# Reshaping a minibinder against a bacterial NAD-binding domain

The target is a bacterial 3-hydroxyacyl-CoA dehydrogenase NAD-binding domain-containing protein. All structures and outcomes here are computed, with no experimental confirmation.

Target: GSQIAMQNAFFGFNVTIFDKEPEKVKERIAKLMPIYAKFYDKSPAQAQVITDAIRYVTDLGEAVAQADLVIEALPEVLDIKNEFYKALAKVAPSHTIFASNSSTLIPSQMVEATGRPDKFLALHFANRIWVNNTAEVMGSAHT

Starting binder: GLVIALTFKAKRDPKDPSWVTVTADNGKSFRAKVEILEKPKKDGDILRARATLEDDYKQTSVQPHPAGAAFLAQ

Predicted structure:
């Protein structure tokens, strides 16, 4: 999850992270910063500005109020993910696309909980995706 | 576990709808081609697609997934 956040932040997206333990996430992000600075050819000062711009929010509705895409990287437990999607569906704008970063669960197992079958999908990374320019995206029959 | 929220603009190319342009909040953009790999045969089956960046990953410094998501949601 933290790698996804850093990749998007370094490209130029405004990144908001929702997590109940934001200090642990900040620690992981701080450890990743030198790696992403080198990979994206940023000075330490530039990388710090990018990293510091990441927002950490503990209220779900606040985190997703303006979101176009929400990427979920919670534990690979169906009940945990479905409880989250039910809560997310109540607070996210109707246009928001939901994406699961799951390698083992398929979209049909979660789509009902999202309440938006045409705006839900799973993301699947090919091996060494950060050196390849291709990714697989999976949706349900409704997508 | 982590949940990430993003804002961006995305549009399919009007001349070739298999292409999607994504524009990030800082105004930078990238293009990705989306290919349907597997269409569902019945309700509950998976629709699979592949999103491929127009340019080399390092040149764009981005994952192609937002383009794939936007394509499939339209």
């Amino acid at each position: 999850g933290s790698q996804i956040a850093m990749q998007n932040a370094f490209f130029g997206f405004n990144v908001t992270i929702f997590d109940k333990e934001p200090e642990k996430v900040k620690e992981r992000i701080a450890k990743l910063m030198p790696i992403y600075a080198k990979f994206y050819d940023k000075s330490p000062a530039q990388a710090q500005v990018i990293t510091d711009a990441i927002r950490y929010v503990t209220d779900l509705g606040e985190a997703v109020a303006q979101a176009d895409l929400v990427i979920e990287a919670l534990p690979e437990v169906l009940d945990i993910k479905n409880e989250f999607y039910k809560a997310l569906a109540k607070v996210a704008p109707s246009h928001t696309i939901f994406a699961s970063n799951s390698s083992t669960l398929i979209p049909s197992q979660m789509v009902e909980a999202t309440g938006r079958p045409d705006k839900f999908l799973a993301l699947h990374f090919a091996n060494r995706i950060w050196v390849n320019n291709t990714a697989e995206v999976m949706g349900s029959a409704h997508t | 576990g982590l949940v990430i929220a993003l804002t961006f603009k995305a549009k399919r190319d009007p001349k070739d709808p298999s292409w999607v342009t994504v524009t990030a909040d800082n105004g930078k953009s990238f293009r990705a081609k989306v290919e349907i790999l597997e269409k569902p045969k019945k309700d509950g089956d998976i629709l699979r697609a592949r999103a491929t960046l127009e340019d080399d990953y390092k040149q764009t410094s981005v994952q192609p997934h937002p383009a794939g998501a936007a394509f499939l949601a339209q």

The 74-residue binder pairs its first strand with target Thr16, Phe18 and Ile71, and its fifth with the stretch from target Asn133 to Gly139. Its helix lies against target Leu69, Leu121 and Leu123, while its Phe30 meets target Phe11 and Phe13.

Each design modifies the baseline, the best design so far, and its replacements are kept only if it does better. Residues belong to the binder unless marked as the target's.

## Serine in place of Asp25, glutamate in place of Asp43, asparagine in place of Gln59

How do these replacements rate for binding?

Prediction: Harmful, most likely. Ser25 adds contacts with target Gly12 and Phe13, while Glu43 and Asn59 find no steady partner. The binder shifts, and Ala24 and Lys28 lose target Phe11, which may outweigh the gain.

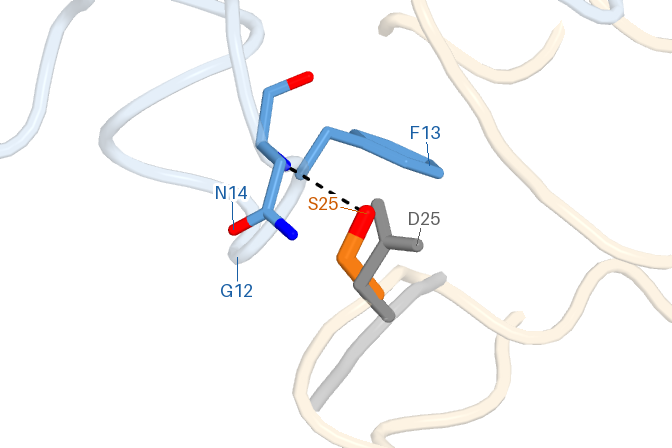
Serine in place of Asp25 by target Gly12, Phe13 and Asn14, with the old side chain gray, the new orange and the target blue. These views use one predicted model apiece and draw its polar contacts as dashes; the text follows the consensus of the predictions, so the two can differ.

## Glutamine in place of Thr52, glutamate in place of Thr60, phenylalanine in place of Leu72

Is this a better binder?

Prediction: No, it should bind worse. Phe72 trades target Val137 for target Leu69 and Ile97, while Gln52 and Glu60 contribute little. Arg48, Ser61 and Pro64 lose packing, perhaps because the larger ring disturbs the fit.

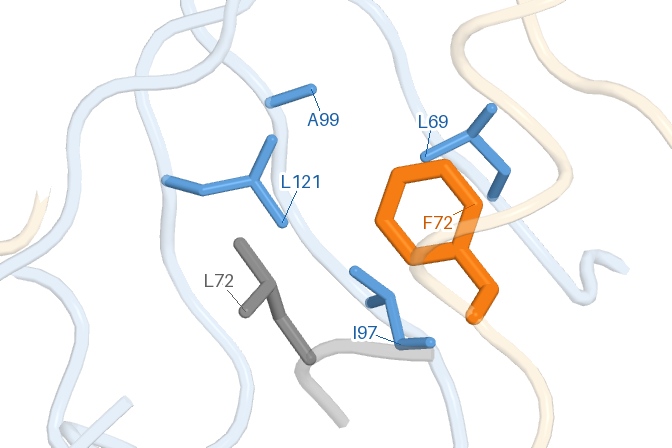
Phenylalanine in place of Leu72, overlaid near target Leu69, Ile97 and Leu121.

## Proline in place of Gly1, alanine in place of Leu6, methionine in place of Leu47

Would this destabilise the complex?

Prediction: Yes, probably severely. No reliable pose emerges. Leu6 normally rests against target Asn8 and Val15, so alanine may leave a cavity, though any of the three could be responsible.

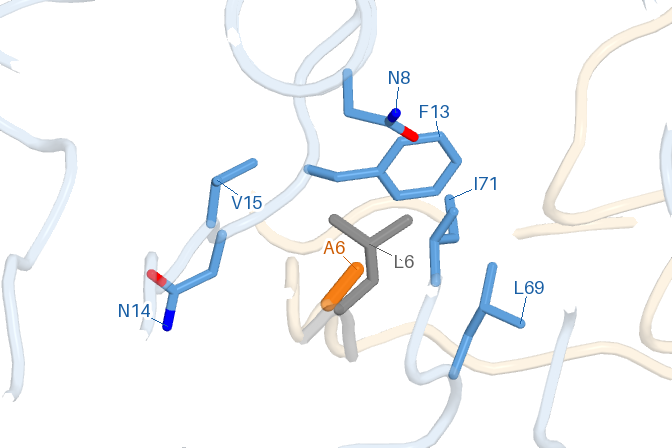
Alanine in place of Leu6 near target Asn8 and Val15.

## Glutamine in place of Leu47, phenylalanine in place of Ala51, valine in place of Ala73

How does this compare with the baseline?

Prediction: It probably underperforms. Val73 keeps target Ile97, but positions 47 and 51 lose their backbone hydrogen bonds to target Gly139 and Ala135, suggesting that the fifth strand peels away.

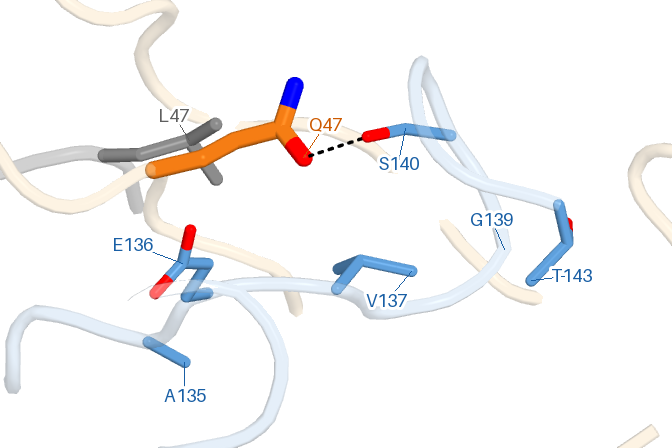
Glutamine in place of Leu47 near target Val137 and Gly139.

## Threonine in place of Ala24, isoleucine in place of Leu37, asparagine in place of Thr60, alanine in place of His65

What happens to binding?

Prediction: It most likely suffers. Thr24 bonds to target Gly12 but leaves target Phe11, and neighbouring Asp25 releases target Asn14. Ala65 swaps target Leu123 for target Asn8, while Ile37 and Asn60 hold nothing. The rearrangement has no clear single cause.

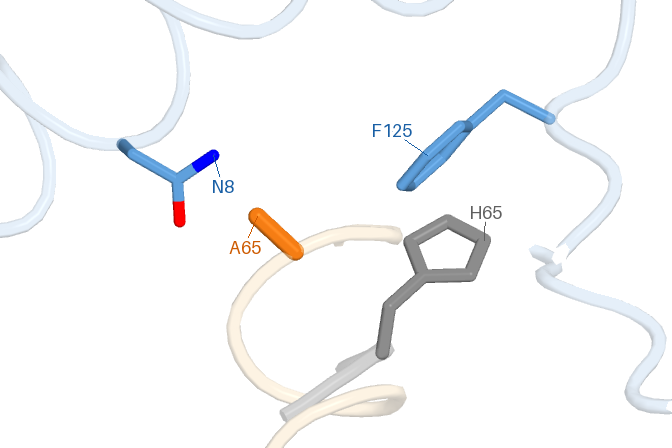
Alanine in place of His65, overlaid near target Asn8 and Phe125.

## Leucine in place of Asp25, isoleucine in place of Val62, glycine in place of Ala69

Does this design bind better?

Prediction: No, it should bind far worse. The model cannot place it with confidence. Leucine lacks the polar side chain that Asp25 offers target Asn14, and glycine may loosen the helix over target Leu121.

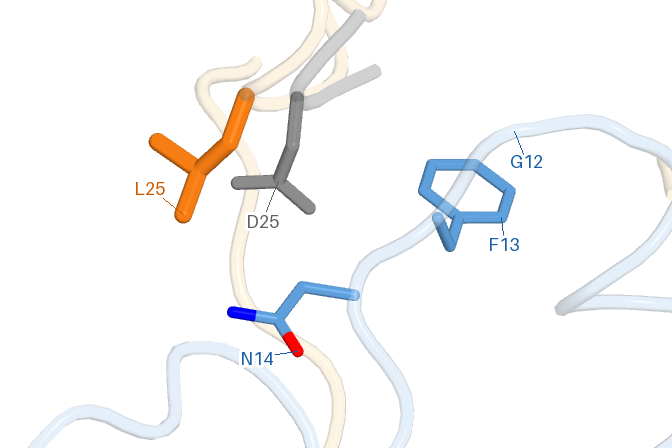
Leucine in place of Asp25 beside target Gly12, Phe13 and Asn14.

## Lysine in place of Leu2, valine in place of Lys28, asparagine in place of Leu37

Would the complex lose stability?

Prediction: Yes, likely a great deal. Its pose becomes uncertain. Leu2 normally nestles against target Ile17 and Val25, an oily patch that plausibly resists a charge. Lys28's packing against target Phe11 may also matter.

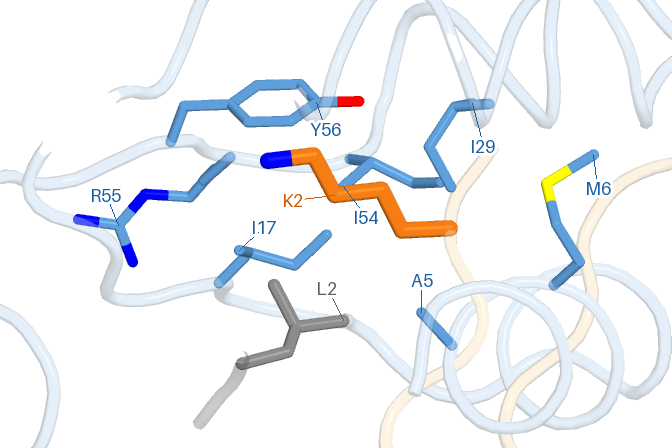
Lysine in place of Leu2, laid onto the baseline pose near target Ala5 and Ile17.

## Tyrosine in place of Phe30, glutamate in place of Asp43, serine in place of Thr60, alanine in place of Pro64

How does this measure up to the baseline?

Prediction: It probably outperforms it. Where Thr60 only grazes the target, Ser60 hydrogen-bonds to target Gln7 and, through its backbone, target Asn132, plausibly anchoring the start of the helix. Tyr30 preserves the aromatic packing, Ala64 keeps target Ala135, and Glu43 remains peripheral. All four enter the baseline.

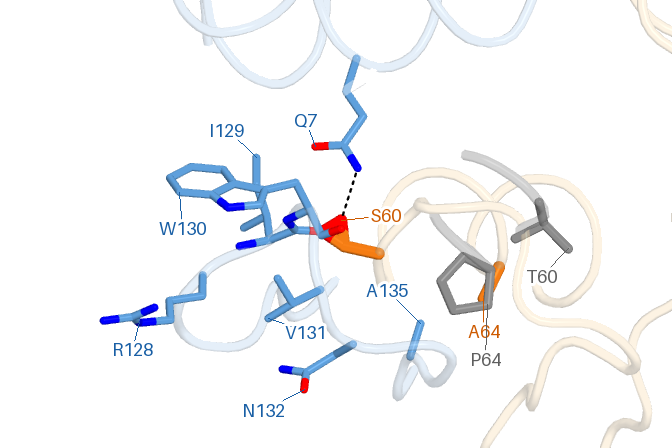
Serine in place of Thr60 and alanine in place of Pro64, near target Gln7, Asn132 and Ala135.

## Tryptophan in place of Ala5, arginine in place of Phe8, leucine in place of Pro40

How do these rate for binding?

Prediction: Very harmful, most likely. No dependable pose is found. Tryptophan may crowd the strand pairing at target Thr16, and arginine brings charge to Phe8's largely oily site by target Phe13 and Leu69.

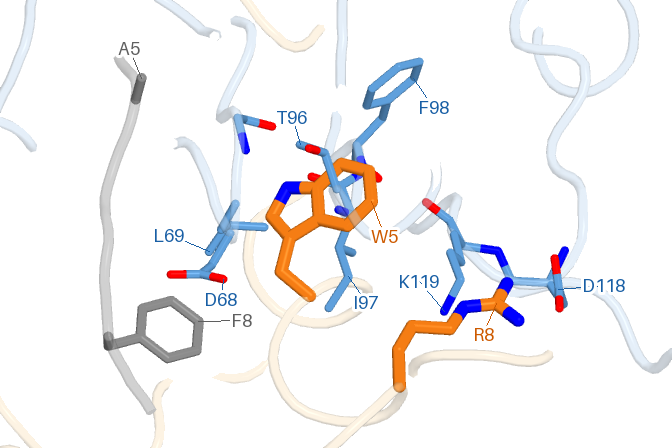
Tryptophan in place of Ala5 and arginine in place of Phe8, laid onto the baseline pose near target Asp68 and Leu69.

## Methionine in place of Leu2, asparagine in place of Gln59, aspartate in place of Ser60, alanine in place of His65

Is this a stronger binder?

Prediction: No, it should be about equal. Met2, also hydrophobic, keeps target Ile17 and Val25, and Ala65 keeps target Leu123 and Phe125. Asn59 loosens from target Phe11 and Asp60 loses serine's hydrogen bonds, so the contacts do not fully explain the tie.

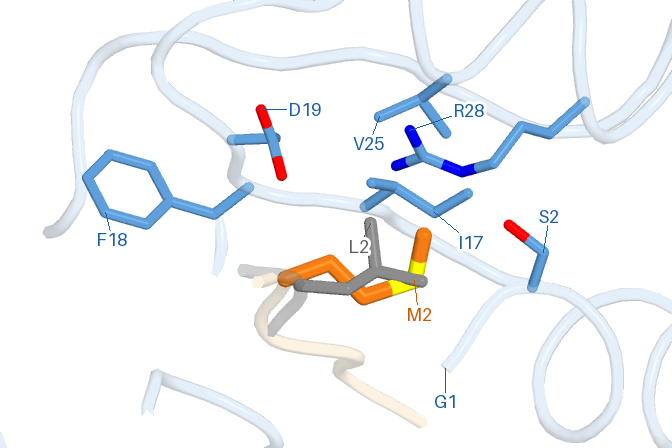
Methionine in place of Leu2 near target Ile17 and Val25.

## Serine in place of Asp25, asparagine in place of Gln59, isoleucine in place of Pro66

Would this destabilise the complex?

Prediction: No, it is likely stabilised. Ile66 packs against target Phe13 and Leu69, which proline only brushes. Ser25 adds target Gly12 and Phe13, and Asn59's backbone bonds to target Gln7 and Tyr40. Ser25 and Asn59 appear earlier in a poorer design, so context seems to matter. All three join the baseline.

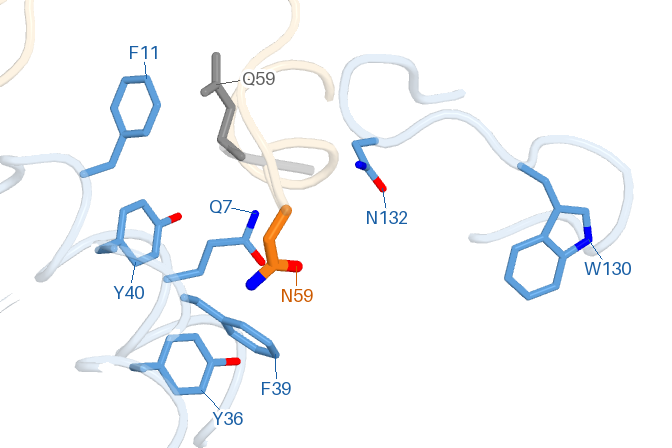
Asparagine in place of Gln59 near target Gln7, Phe39 and Tyr40.

## Glutamine in place of Ala51, isoleucine in place of Ala64, phenylalanine in place of Leu72

How does this fare against the baseline?

Prediction: It probably falls far short. Gln51 and Ile64 keep their contacts at target Ala135, but Phe72 loses target Leu121 and Ser60 releases target Asn132. Three larger side chains may crowd this region, though the contacts hardly explain so large a drop.

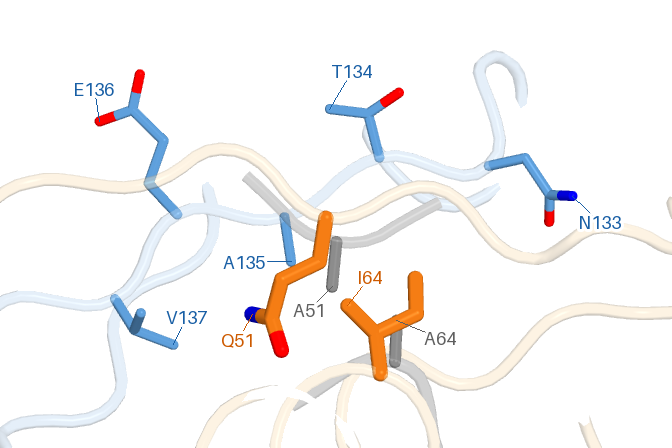
Isoleucine in place of Ala64 and glutamine in place of Ala51, near target Ala135 and Val137.

## Leucine in place of Ile4, asparagine in place of Asp45, methionine in place of Leu53

What is the effect on binding?

Prediction: Neutral, most likely. Leu4 and Met53 retain their backbone bonds to target Ile71 and Asn133, with Leu4 adding some packing. Asn45 stays marginal. Similar chemistry seems to do the same job.

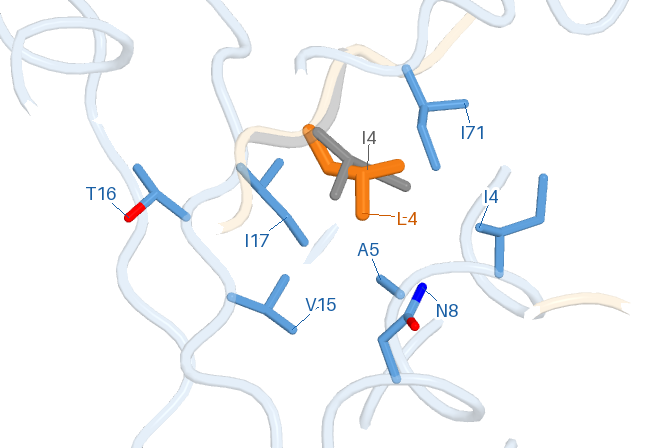
Leucine in place of Ile4 near target Ile4, Ala5 and Ile71.

## Leucine in place of Phe8, threonine in place of Ile46, serine in place of Asp55, alanine in place of His65

Does this design bind better?

Prediction: Yes, it should. Leu8 keeps phenylalanine's partners, and Leu6 gains target Phe13. Yet Thr46 loses target Ile106, Ser55 loses a bond to target Asn133, and Ala65 gives up histidine's hydrogen bonds. Smaller side chains may ease the fit, but the contacts leave the gain unexplained. All four enter the baseline.

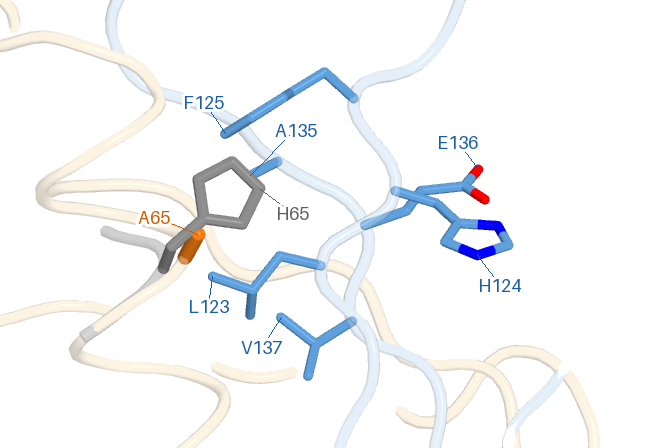
Alanine in place of His65 near target Leu123 and Phe125.

## Phenylalanine in place of Tyr30, valine in place of Ala51, glutamine in place of Ser60, proline in place of Gln63

Would the complex become less stable?

Prediction: Yes, likely so. Phe30 and Val51 keep their contacts, and Gln60 reaches target Phe39 and Tyr40. However, Pro63 cannot make glutamine's hydrogen bonds to target Gln7 and Asn8, and Ser61 releases target Asn132, perhaps unsettling the helix.

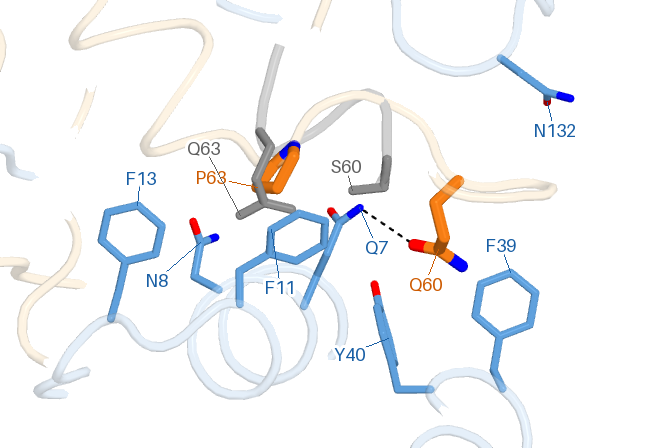
Glutamine in place of Ser60 and proline in place of Gln63, near target Gln7, Asn8 and Tyr40.

## Asparagine in place of Leu2, aspartate in place of Tyr30, tyrosine in place of Arg50, lysine in place of Gln63

How does this compare with the baseline?

Prediction: It probably does far worse. Asn2 loses target Val25, Asp30 abandons target Phe11 and Phe13, and Lys63 drops the bonds to target Gln7 and Asn8. Tyr50's new packing on target Thr134 and Glu136 apparently cannot compensate.

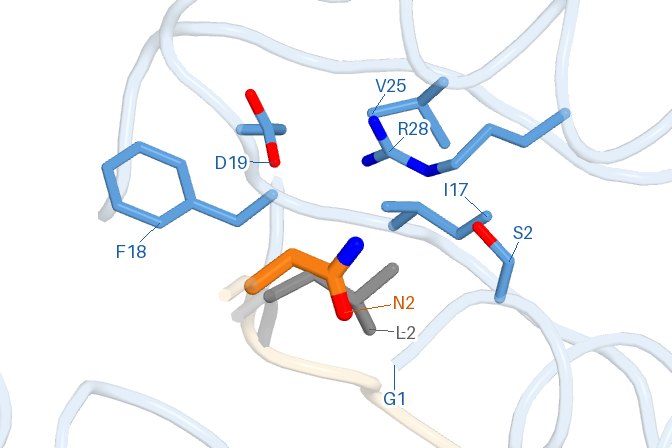
Asparagine in place of Leu2 near target Ile17 and Val25.

## What this target wants

The best design carries Leu8, Ser25, Tyr30, Glu43, Thr46, Ser55, Asn59, Ser60, Ala64, Ala65 and Ile66. It has a confident pose and is predicted to bind far better than the start.

Final binder: GLVIALTLKAKRDPKDPSWVTVTASNGKSYRAKVEILEKPKKEGDTLRARATLESDYKNSSVQAAIAGAAFLAQ

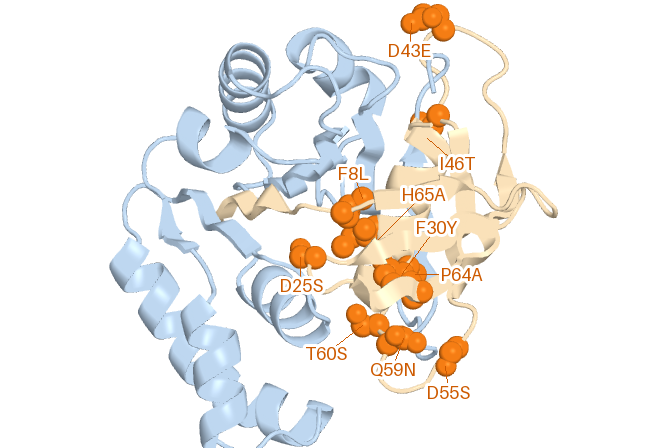
The final complex, with the target pale blue, the binder pale orange and replaced side chains as orange spheres.

Because replacements come in groups, individual preferences remain inferences. The predictions favor keeping both strands paired with the target, with hydrophobic side chains at 2, 4, 6 and 8, and Arg48 bridging to target Glu136. Around target Phe13, they favor an aromatic ring at 30, isoleucine at 66 and a small polar residue at 25. Near target Gln7, they favor hydrogen bonding from Ser60 and Gln63.

They disfavor polar or charged side chains at 2, charge at 8 or 30, anything larger than alanine at 51, and phenylalanine at 72.